Q: What is the target?

A: It is a DDE superfamily endonuclease from Thermaceae, or possibly one domain of it. The site is a helical surface beside a stretch of strand.

Q: The target sequence is MEKGGLKALIADELNRLGKTMGDALAQIGFSDEMRLGLLGQVRRVLAPRGVKVVQRVQREYQYAYLLLAVIPAIGQLRWRWIPRMKQDHLKPVLEQWALAINVWDGAGVHRGRSLCELSGSRIIQPAYSPELNPAERVFEEVRRAIEGKVYPSLEHKRLAAEQFLTQLAADPTRVKQLCFWPWIQEALCVTSS

The starting binder, a nanobody, is QVQLVESGGRLVQTGGSLRLSCAASGDISSIRIMGWFRQAPGKEREFVAAIYVDVDYSYYADSVAGRFTISRDNAKNTVALQMNSLKPEDTAIYYCAAADESFSPNFLDYWGQGTQVTVSS

A model of the two together, with the target as the first chain:
């Protein structure tokens, strides 16, 4: 039901925009955000003798945010690191990406009025449905590539994620294998005549 | 505002070595990543190597790992690519690129004009 509803929304928006199947393939993206932090990493020394835990806790809550779009039909990734999950950081990136259709979740940051100025259509996926967003599949691969390692800083962890993304993005066939799922293929092809 | 100038591309024999250089000038204070892409005839540009300006971190495409080494000289704002054990499939135009925080293809901030590398058998 929920997958069928999202499939129908995508197909309807393609028809509304008057796009041919070929034109649509390069311009439909699925976006999401991932937070990256040091919490959950093995820490050899949690609290040296005589040192107050407060200093270490402050460092453990520092985060980096990854905004990512997958264009499954052509195996393309687009991403940017942003300092906070705020509309003033999202808007310039979305303007640069200029996707005709962007499918993402219904988080509050995605619903703000400043985003209404952007061209293109945004489709809100069903609530609590990360399995319908291929960006989550890419995030699983990122986490797998960087988990279980000890990083000297959040910046080094971010750089490891950046390296993985750069290498993955260089392989569109691999991105399609991960992300161009049968129901997405159907959504993009159901109107062929 | 940022200019990137490549140099060092030429014809070399298979198994040979070559060093490319890229000089950055202009308003470079925001640049945190520099690196190289290449484009063979009839193919899309592909990532080769990247290095960070202010952190000791570099990485490579799988196809060149162990053969190519990227390095930087921050005093001269240059990045070099040492290419060893060259193969005919390394033949391409090599482009220097620079960005603030992300080396995402299609959205890199600055590109050089390219320098031709040809590897003959």
């Amino acid at each position: 039901m929920e997958k069928g509803g999202l499939k129908a929304l995508i197909a309807d928006e393609l028809n509304r925009l008057g796009k041919t199947m070929g034109d649509a393939l390069a311009q439909i993206g699925f976006s999401d955000e991932m937070r990256l932090g040091l919490l959950g990493q093995v820490r050899r020394v949690l609290a040296p003798r005589g040192v107050k835990v407060v200093q270490r806790v402050q460092r453990e809550y520092q985060y980096a945010y990854l905004l990512l779009a997958v264009i499954p039909a052509i195996g393309q990734l687009r991403w940017r690191w942003i300092p906070r999950m705020k509309q003033d950081h999202l808007k310039p990136v979305l303007e640069q990406w200029a996707l005709a259709i962007n499918v993402w979740d219904g988080a509050g940051v995605h619903r703000g009025r400043s985003l209404c100025e952007l061209s293109g259509s945004r489709i809100i996926q069903p609530a609590y449905s990360p399995e319908l967003n291929p960006a989550e599949r890419v995030f699983e691969e990122v986490r797998r590539a960087i988990e279980g390692k000890v990083y000297p800083s959040l910046e080094h962890k971010r750089l490891a994620a950046e390296q993985f993304l750069t290498q993955l993005a260089a392989d569109p066939t691999r991105v399609k294998q991960l992300c161009f799922w049968p129901w997405i293929q159907e959504a993009l092809c159901v109107t062929s005549s | 505002q940022v200019q990137l100038v490549e140099s060092g591309g030429r014809l070399v024999q298979t198994g040979g070595s070559l060093r490319l250089s890229c000089a950055a000038s202009g308003d470079i204070s925001s640049i945190r990543i520099m690196g190289w892409f290449r484009q063979a005839p009839g193919k899309e540009r592909e990532f080769v190597a990247a290095i960070y300006v202010d952190v000791d971190y570099s990485y490579y495409a799988d196809s060149v790992a162990g053969r190519f080494t990227i390095s930087r000289d921050n005093a001269k704002n240059t990045v070099a690519l040492q290419m060893n054990s060259l193969k005919p499939e390394d033949t391409a135009i090599y482009y220097c690129a620079a960005a603030d925080e992300s080396f995402s293809p299609n959205f890199l901030d600055y590109w050089g004009q390219g320098t031709q590398v040809t590897v003959s058998s």

How does it sit on that site?

A: With each chain numbered sequentially, the binder's CDR2 loop lies against target Leu159, Gln163 and Thr166 on the helix, while CDR3 reaches strand residues Arg78 to Arg80. All structures and binding effects here are computed, not measured.

Q: What happens with Asp54→Ser and Ser102→Val in the binder?

A: Predicted affinity decreases sharply, with no reliable pose. Asp54 has no steady contact, while Ser102 hydrogen-bonds to the backbone of target Trp79. Valine lacks that hydroxyl, but this pair cannot show which mutation matters. The start remains the baseline.

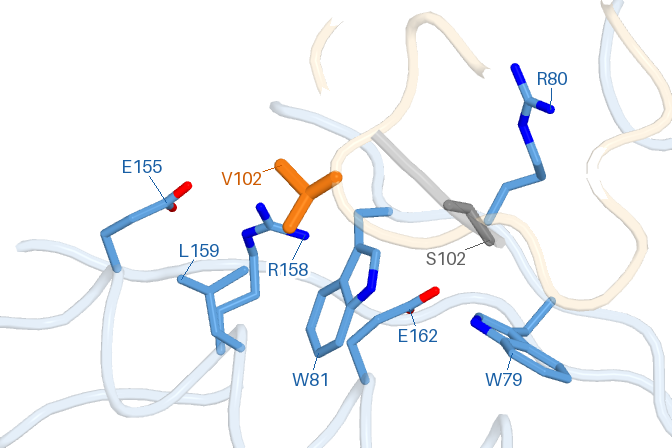
Binder Ser102→Val near target Trp79 and Arg80, with the old side chain gray, the new one orange and target residues blue. Only one of the repeated predictions is pictured each time, with dashes for its possible hydrogen bonds; a bond that most other predictions lack is treated as absent in the text.

Q: And Tyr52→Ser with Ser58→Thr?

A: Predicted affinity increases greatly, making this the baseline. Serine still touches target Leu159, and binder Ile33 now packs against Leu159 and Glu162. Removing the bulky ring may let the loops settle closer. Neither residue at 58 has a steady contact, though an indirect effect is possible.

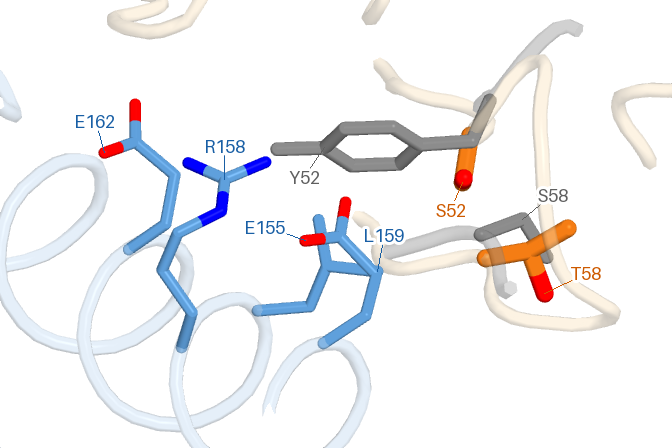
Tyr52→Ser and Ser58→Thr, with target Leu159 and Glu162.

Q: What about Tyr59→Gln with Ser104→Trp?

A: There is a large decrease in predicted affinity, and the pose is uncertain. Glutamine gives up the ring lying on target Gln163 and Thr166, while tryptophan may crowd the spot where the small serine meets target Trp79.

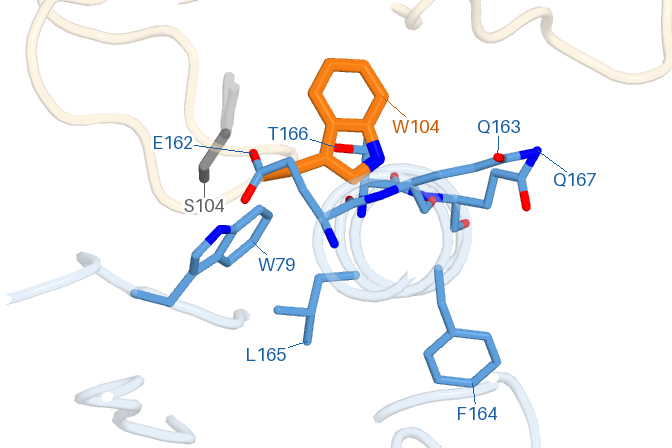
Ser104→Trp, with target Trp79 and Glu162.

Q: How do Tyr59→His and Phe107→Gln fare?

A: Predicted affinity decreases steeply, again without a dependable pose. Tyr59 covers the helix, and Phe107 rests against target Arg78, Gln96 and Trp97. Both replacements are smaller and more polar, so either patch could suffer.

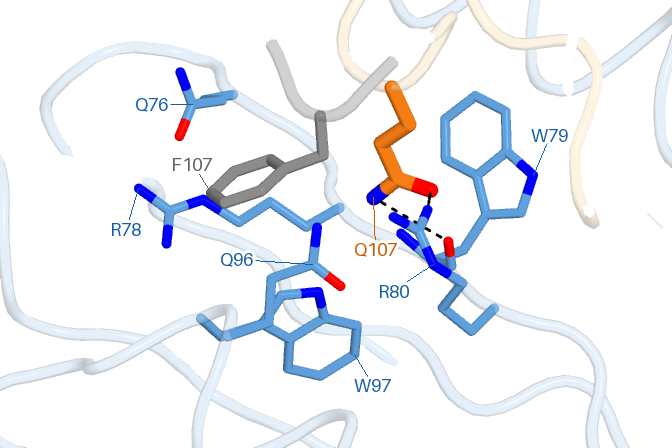
Phe107→Gln, with target Arg78, Gln96 and Trp97.

Q: What do Ile33→Leu and Phe107→Leu do?

A: They decrease predicted affinity greatly, leaving the placement unresolved. Both positions stay hydrophobic, so shape may matter: leucine branches differently from the isoleucine on target Leu159 and Glu162, and lacks the flat face that phenylalanine offers Arg78 and Trp97.

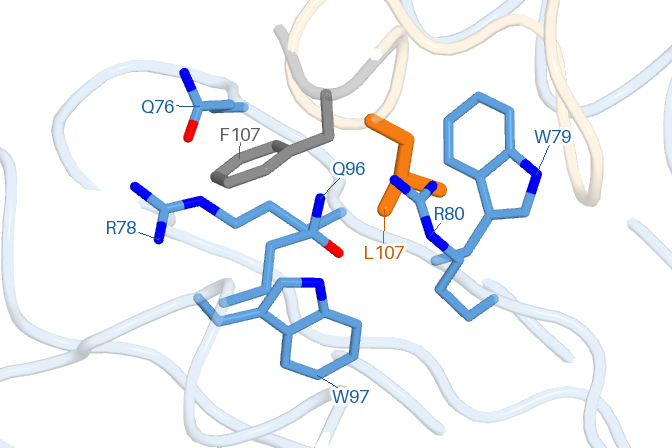
Phe107→Leu, with target Arg78 and Trp97.

Q: And Ser52→Asn with Tyr59→Trp?

A: Predicted affinity decreases. Asparagine keeps the contact with target Leu159. Tryptophan spreads onto Leu159 and Glu162 and hydrogen-bonds to Thr166, but binder Ile33 loses Leu159. The larger residues may displace useful packing, and the baseline stays.

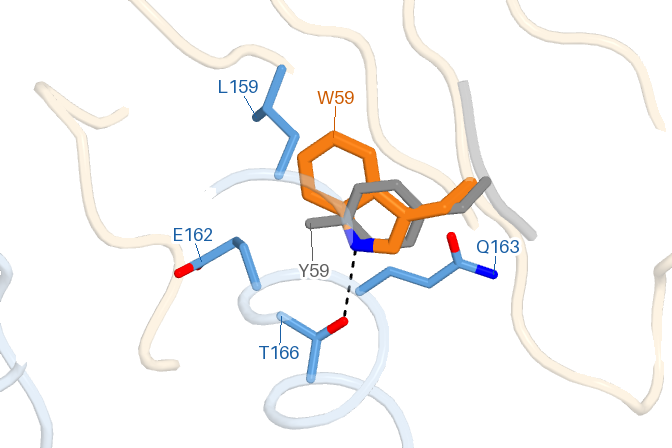
Tyr59→Trp, with target Leu159, Glu162, Gln163 and Thr166.

Q: What comes of Ser104→Asn and Phe107→Glu?

A: Predicted affinity increases, and both are carried forward. Asn104 keeps touching target Trp79 and adds a hydrogen bond to the Leu77 backbone. Glu107 still packs on target Arg78, while forming a salt bridge with Arg80 and hydrogen bonds to Trp97 and the Trp79 backbone. An exposed strand edge beside arginines plausibly suits an amide and an acid, though their shares cannot be separated.

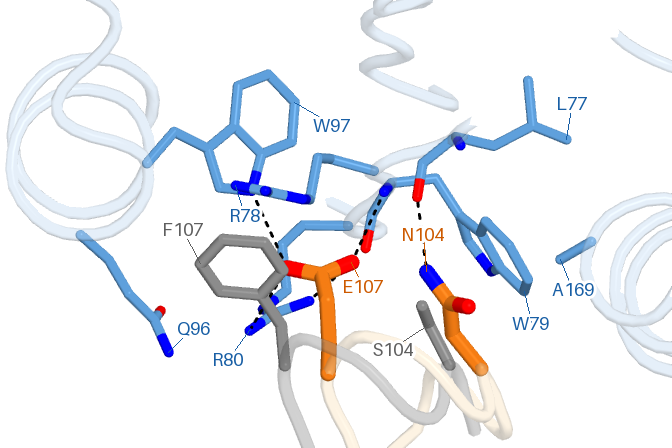
Ser104→Asn and Phe107→Glu, with target Leu77, Trp79, Arg80 and Trp97.

Q: How about Tyr59→Arg with Pro105→Gly?

A: Predicted affinity decreases markedly, and no convincing pose emerges. Arginine replaces the ring on target Gln163 and Thr166 with a flexible, charged chain. Glycine removes proline's contact with target Ala169 and Ala170 and may loosen CDR3.

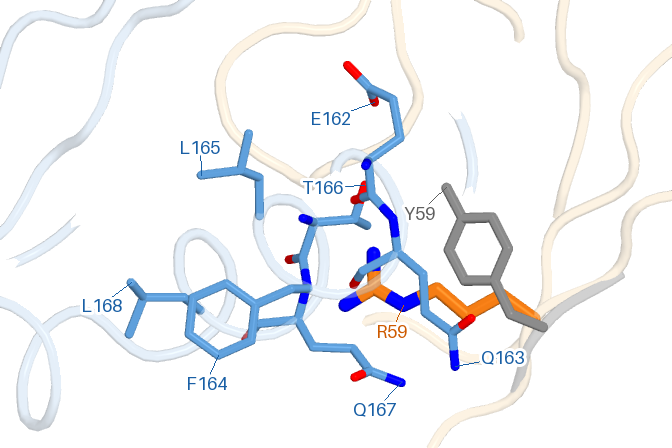
Tyr59→Arg, with target Gln163 and Thr166.

Q: What follows from Tyr57→His and Asn106→Met?

A: A large decrease in predicted affinity follows. Histidine keeps target Leu159 and the hydrogen bond to Gln163, but no longer reaches Ala160. Asn106 packs on target Gln76, which methionine only grazes. Binder Tyr59 also loses its bond to Thr166, suggesting a looser fit overall.

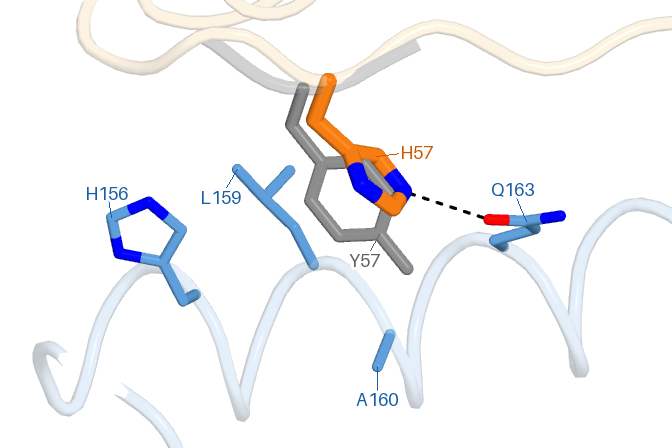
Tyr57→His, with target Leu159, Ala160 and Gln163.

Q: And Glu101→Gln with Asn104→Asp?

A: Predicted affinity decreases. Gln101 stays on target Trp81 and adds contact with Arg158, but sheds a negative charge near that arginine. Asp104 bonds to the backbone of target Trp79 instead of Leu77. Aspartate cannot donate a side-chain hydrogen bond as asparagine does, which may explain the shift.

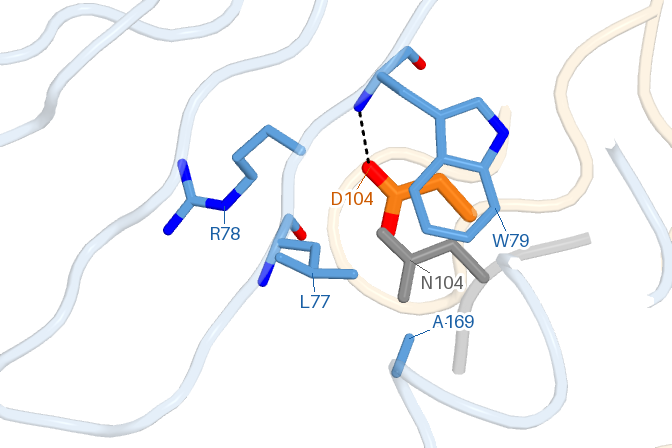
Asn104→Asp, with target Leu77 and Trp79.

Q: What is the effect of Tyr59→Phe with Ser102→Val?

A: Predicted affinity increases, giving a new baseline. Phe59 keeps the packing on target Gln163 and Thr166 without the hydrogen bond, so the ring seems to matter more than the hydroxyl. Val102 trades hydrogen bonds to target Trp79 for packing on Trp79 and Arg80. The same valine accompanies the loss with Asp54→Ser, so that result may reflect Ser54 or the different background.

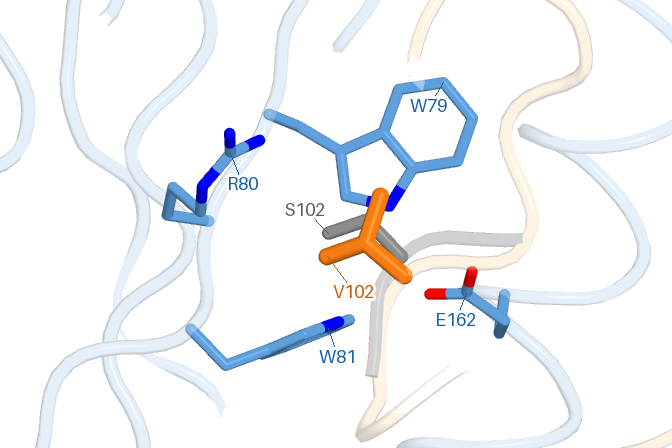
Ser102→Val, with target Trp79 and Arg80.

Q: What about Ser52→Arg with Val102→Thr?

A: Predicted affinity decreases strongly. Arg52 forms a salt bridge with target Glu155 but approaches the like-charged Arg158, and binder Arg32 loses its own bridge to Glu155. Thr102 keeps valine's contacts and adds a hydrogen bond to target Arg80. The new arginine may simply displace an existing pairing while adding bulk.

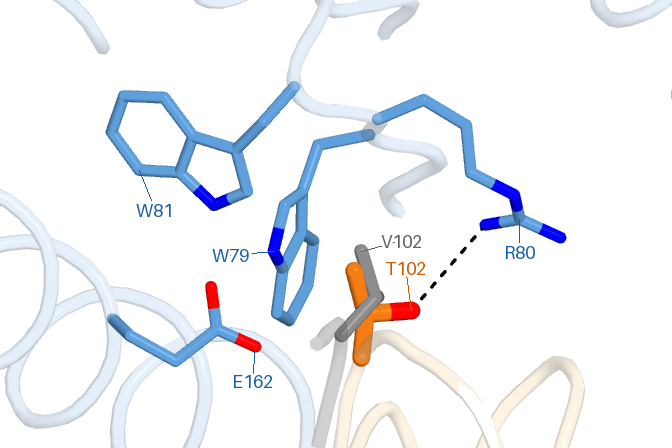
Val102→Thr, with target Trp79 and Arg80.

Q: How do Ile33→Val and Phe103→Leu compare with the baseline?

A: They decrease predicted affinity. The shorter valine loses isoleucine's light touch on target Leu159. Leu103 keeps a backbone hydrogen bond to target Thr166 and packs there, but drops the one to Glu162. Binder Arg32 also loses its salt bridge, so the loops may shift.

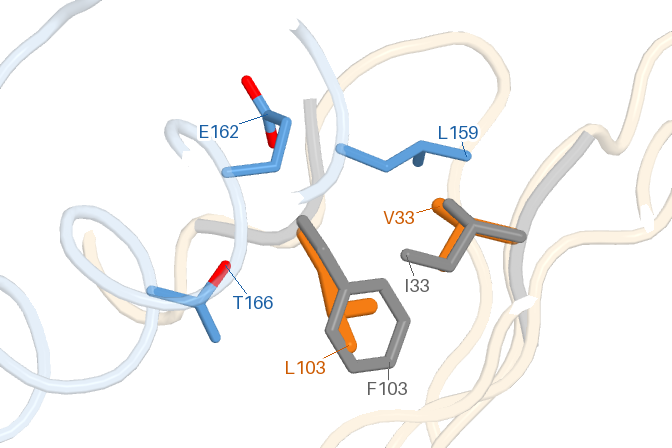
Ile33→Val and Phe103→Leu, with target Leu159, Glu162 and Thr166.

Q: And Val55→Arg with Glu107→Tyr?

A: Predicted affinity decreases sharply, with no trustworthy pose. Val55 sits against target Glu155 and His156, where arginine may be too long. Tyrosine cannot reproduce glutamate's salt bridge to target Arg80.

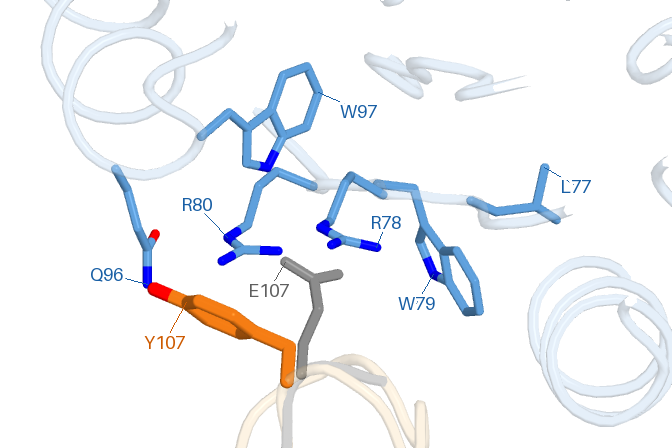
Glu107→Tyr, with target Arg78, Trp79 and Arg80.

Q: What happens with Tyr57→Ile and Asn104→Ile?

A: The decrease in predicted affinity is large, and the binder's position is uncertain. Tyr57 hydrogen-bonds to target Gln163 while covering Leu159 and Ala160, and Asn104 bonds to the Leu77 backbone. Isoleucine's side chain can supply neither bond.

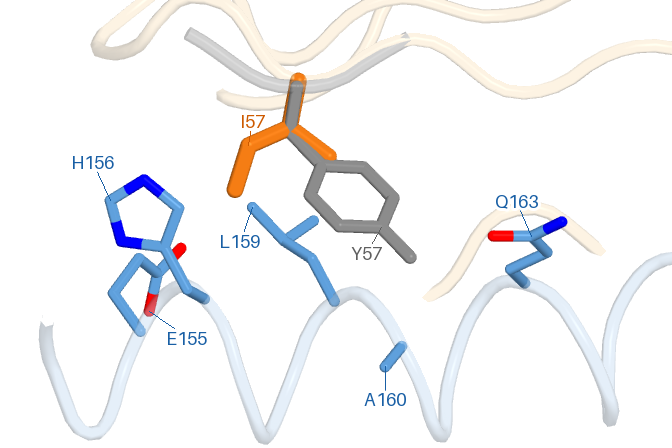
Tyr57→Ile, with target Leu159, Ala160 and Gln163.

Q: How do Asp54→Glu and Phe59→Arg fare?

A: Predicted affinity decreases greatly, and the binder adopts a different pose. Like Asp54, Glu54 lies near the negative target Glu155; it gains a salt bridge with Arg158 but also approaches Glu162. Arg59 makes no steady contact, and losing the ring on Gln163 and Thr166 may unseat CDR2.

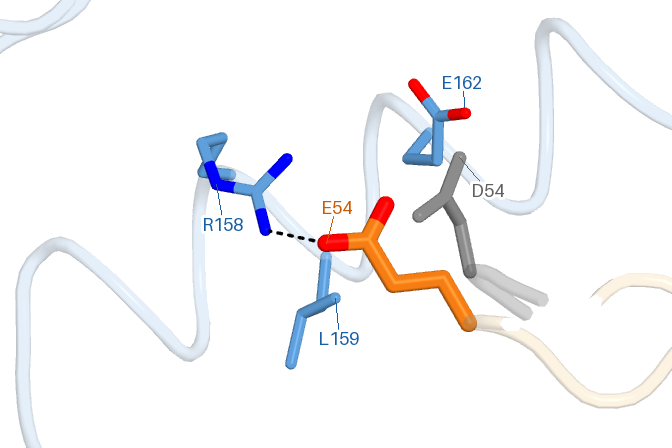
Asp54→Glu, with target Arg158, Leu159 and Glu162.

Q: And Phe59→Tyr with Glu107→Gly?

A: Predicted affinity decreases steeply, without a reliable pose. Tyrosine fits against target Gln163 and Thr166 in earlier baselines, so suspicion falls on glycine, which removes the side chain engaging target Arg78, Trp79 and Arg80.

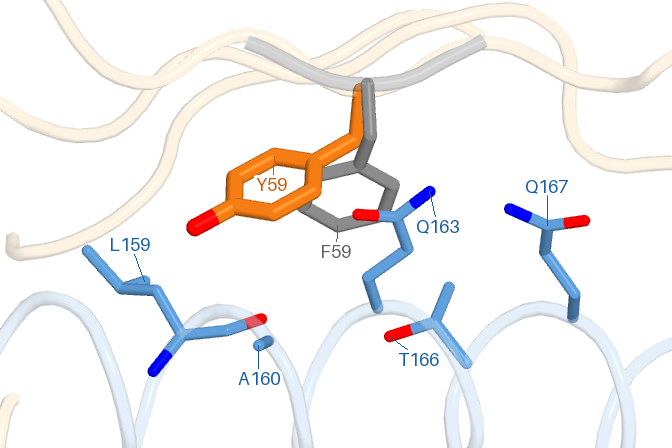
Phe59→Tyr, with target Gln163 and Thr166.

Q: Which design is best overall?

A: It is the baseline carrying Tyr52→Ser, Ser58→Thr, Tyr59→Phe, Ser102→Val, Ser104→Asn and Phe107→Glu. Its modelled interface is confident, and predicted affinity increases greatly over the start.

Its sequence is QVQLVESGGRLVQTGGSLRLSCAASGDISSIRIMGWFRQAPGKEREFVAAISVDVDYTFYADSVAGRFTISRDNAKNTVALQMNSLKPEDTAIYYCAAADEVFNPNELDYWGQGTQVTVSS

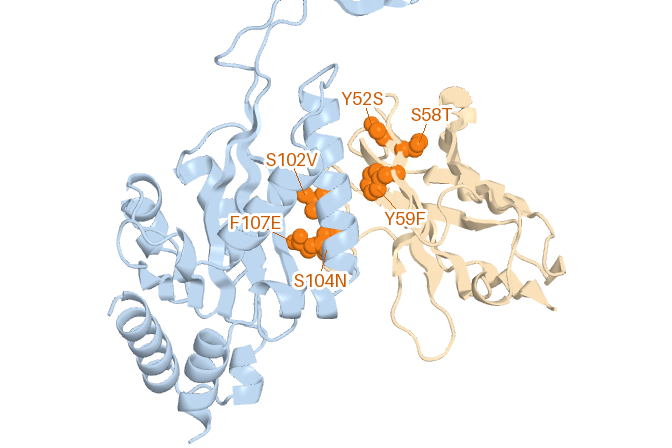
The final complex, with the target pale blue, the binder pale orange and side chains that differ from the start as orange spheres.

Q: What does this target want from a binder?

A: On the helix, the predictions favor a small residue at binder position 52 beside target Leu159, tyrosine at 57 reaching Ala160 and Gln163, and phenylalanine or tyrosine at 59 over Gln163 and Thr166. Along the strand, they favor valine at 102 against Trp79 and Arg80, asparagine at 104 bonding to the Leu77 backbone, and glutamate at 107 pairing with Arg80. The best design also retains binder Arg32, Ile33, Phe103 and Pro105.

They disfavor arginine at 52, 55 or 59, large hydrophobic residues at 104, and glycine at 105 or 107. Because the mutations come in pairs, each preference is an inference, and an extra salt bridge or hydrogen bond is not enough to increase predicted affinity when established contacts are lost.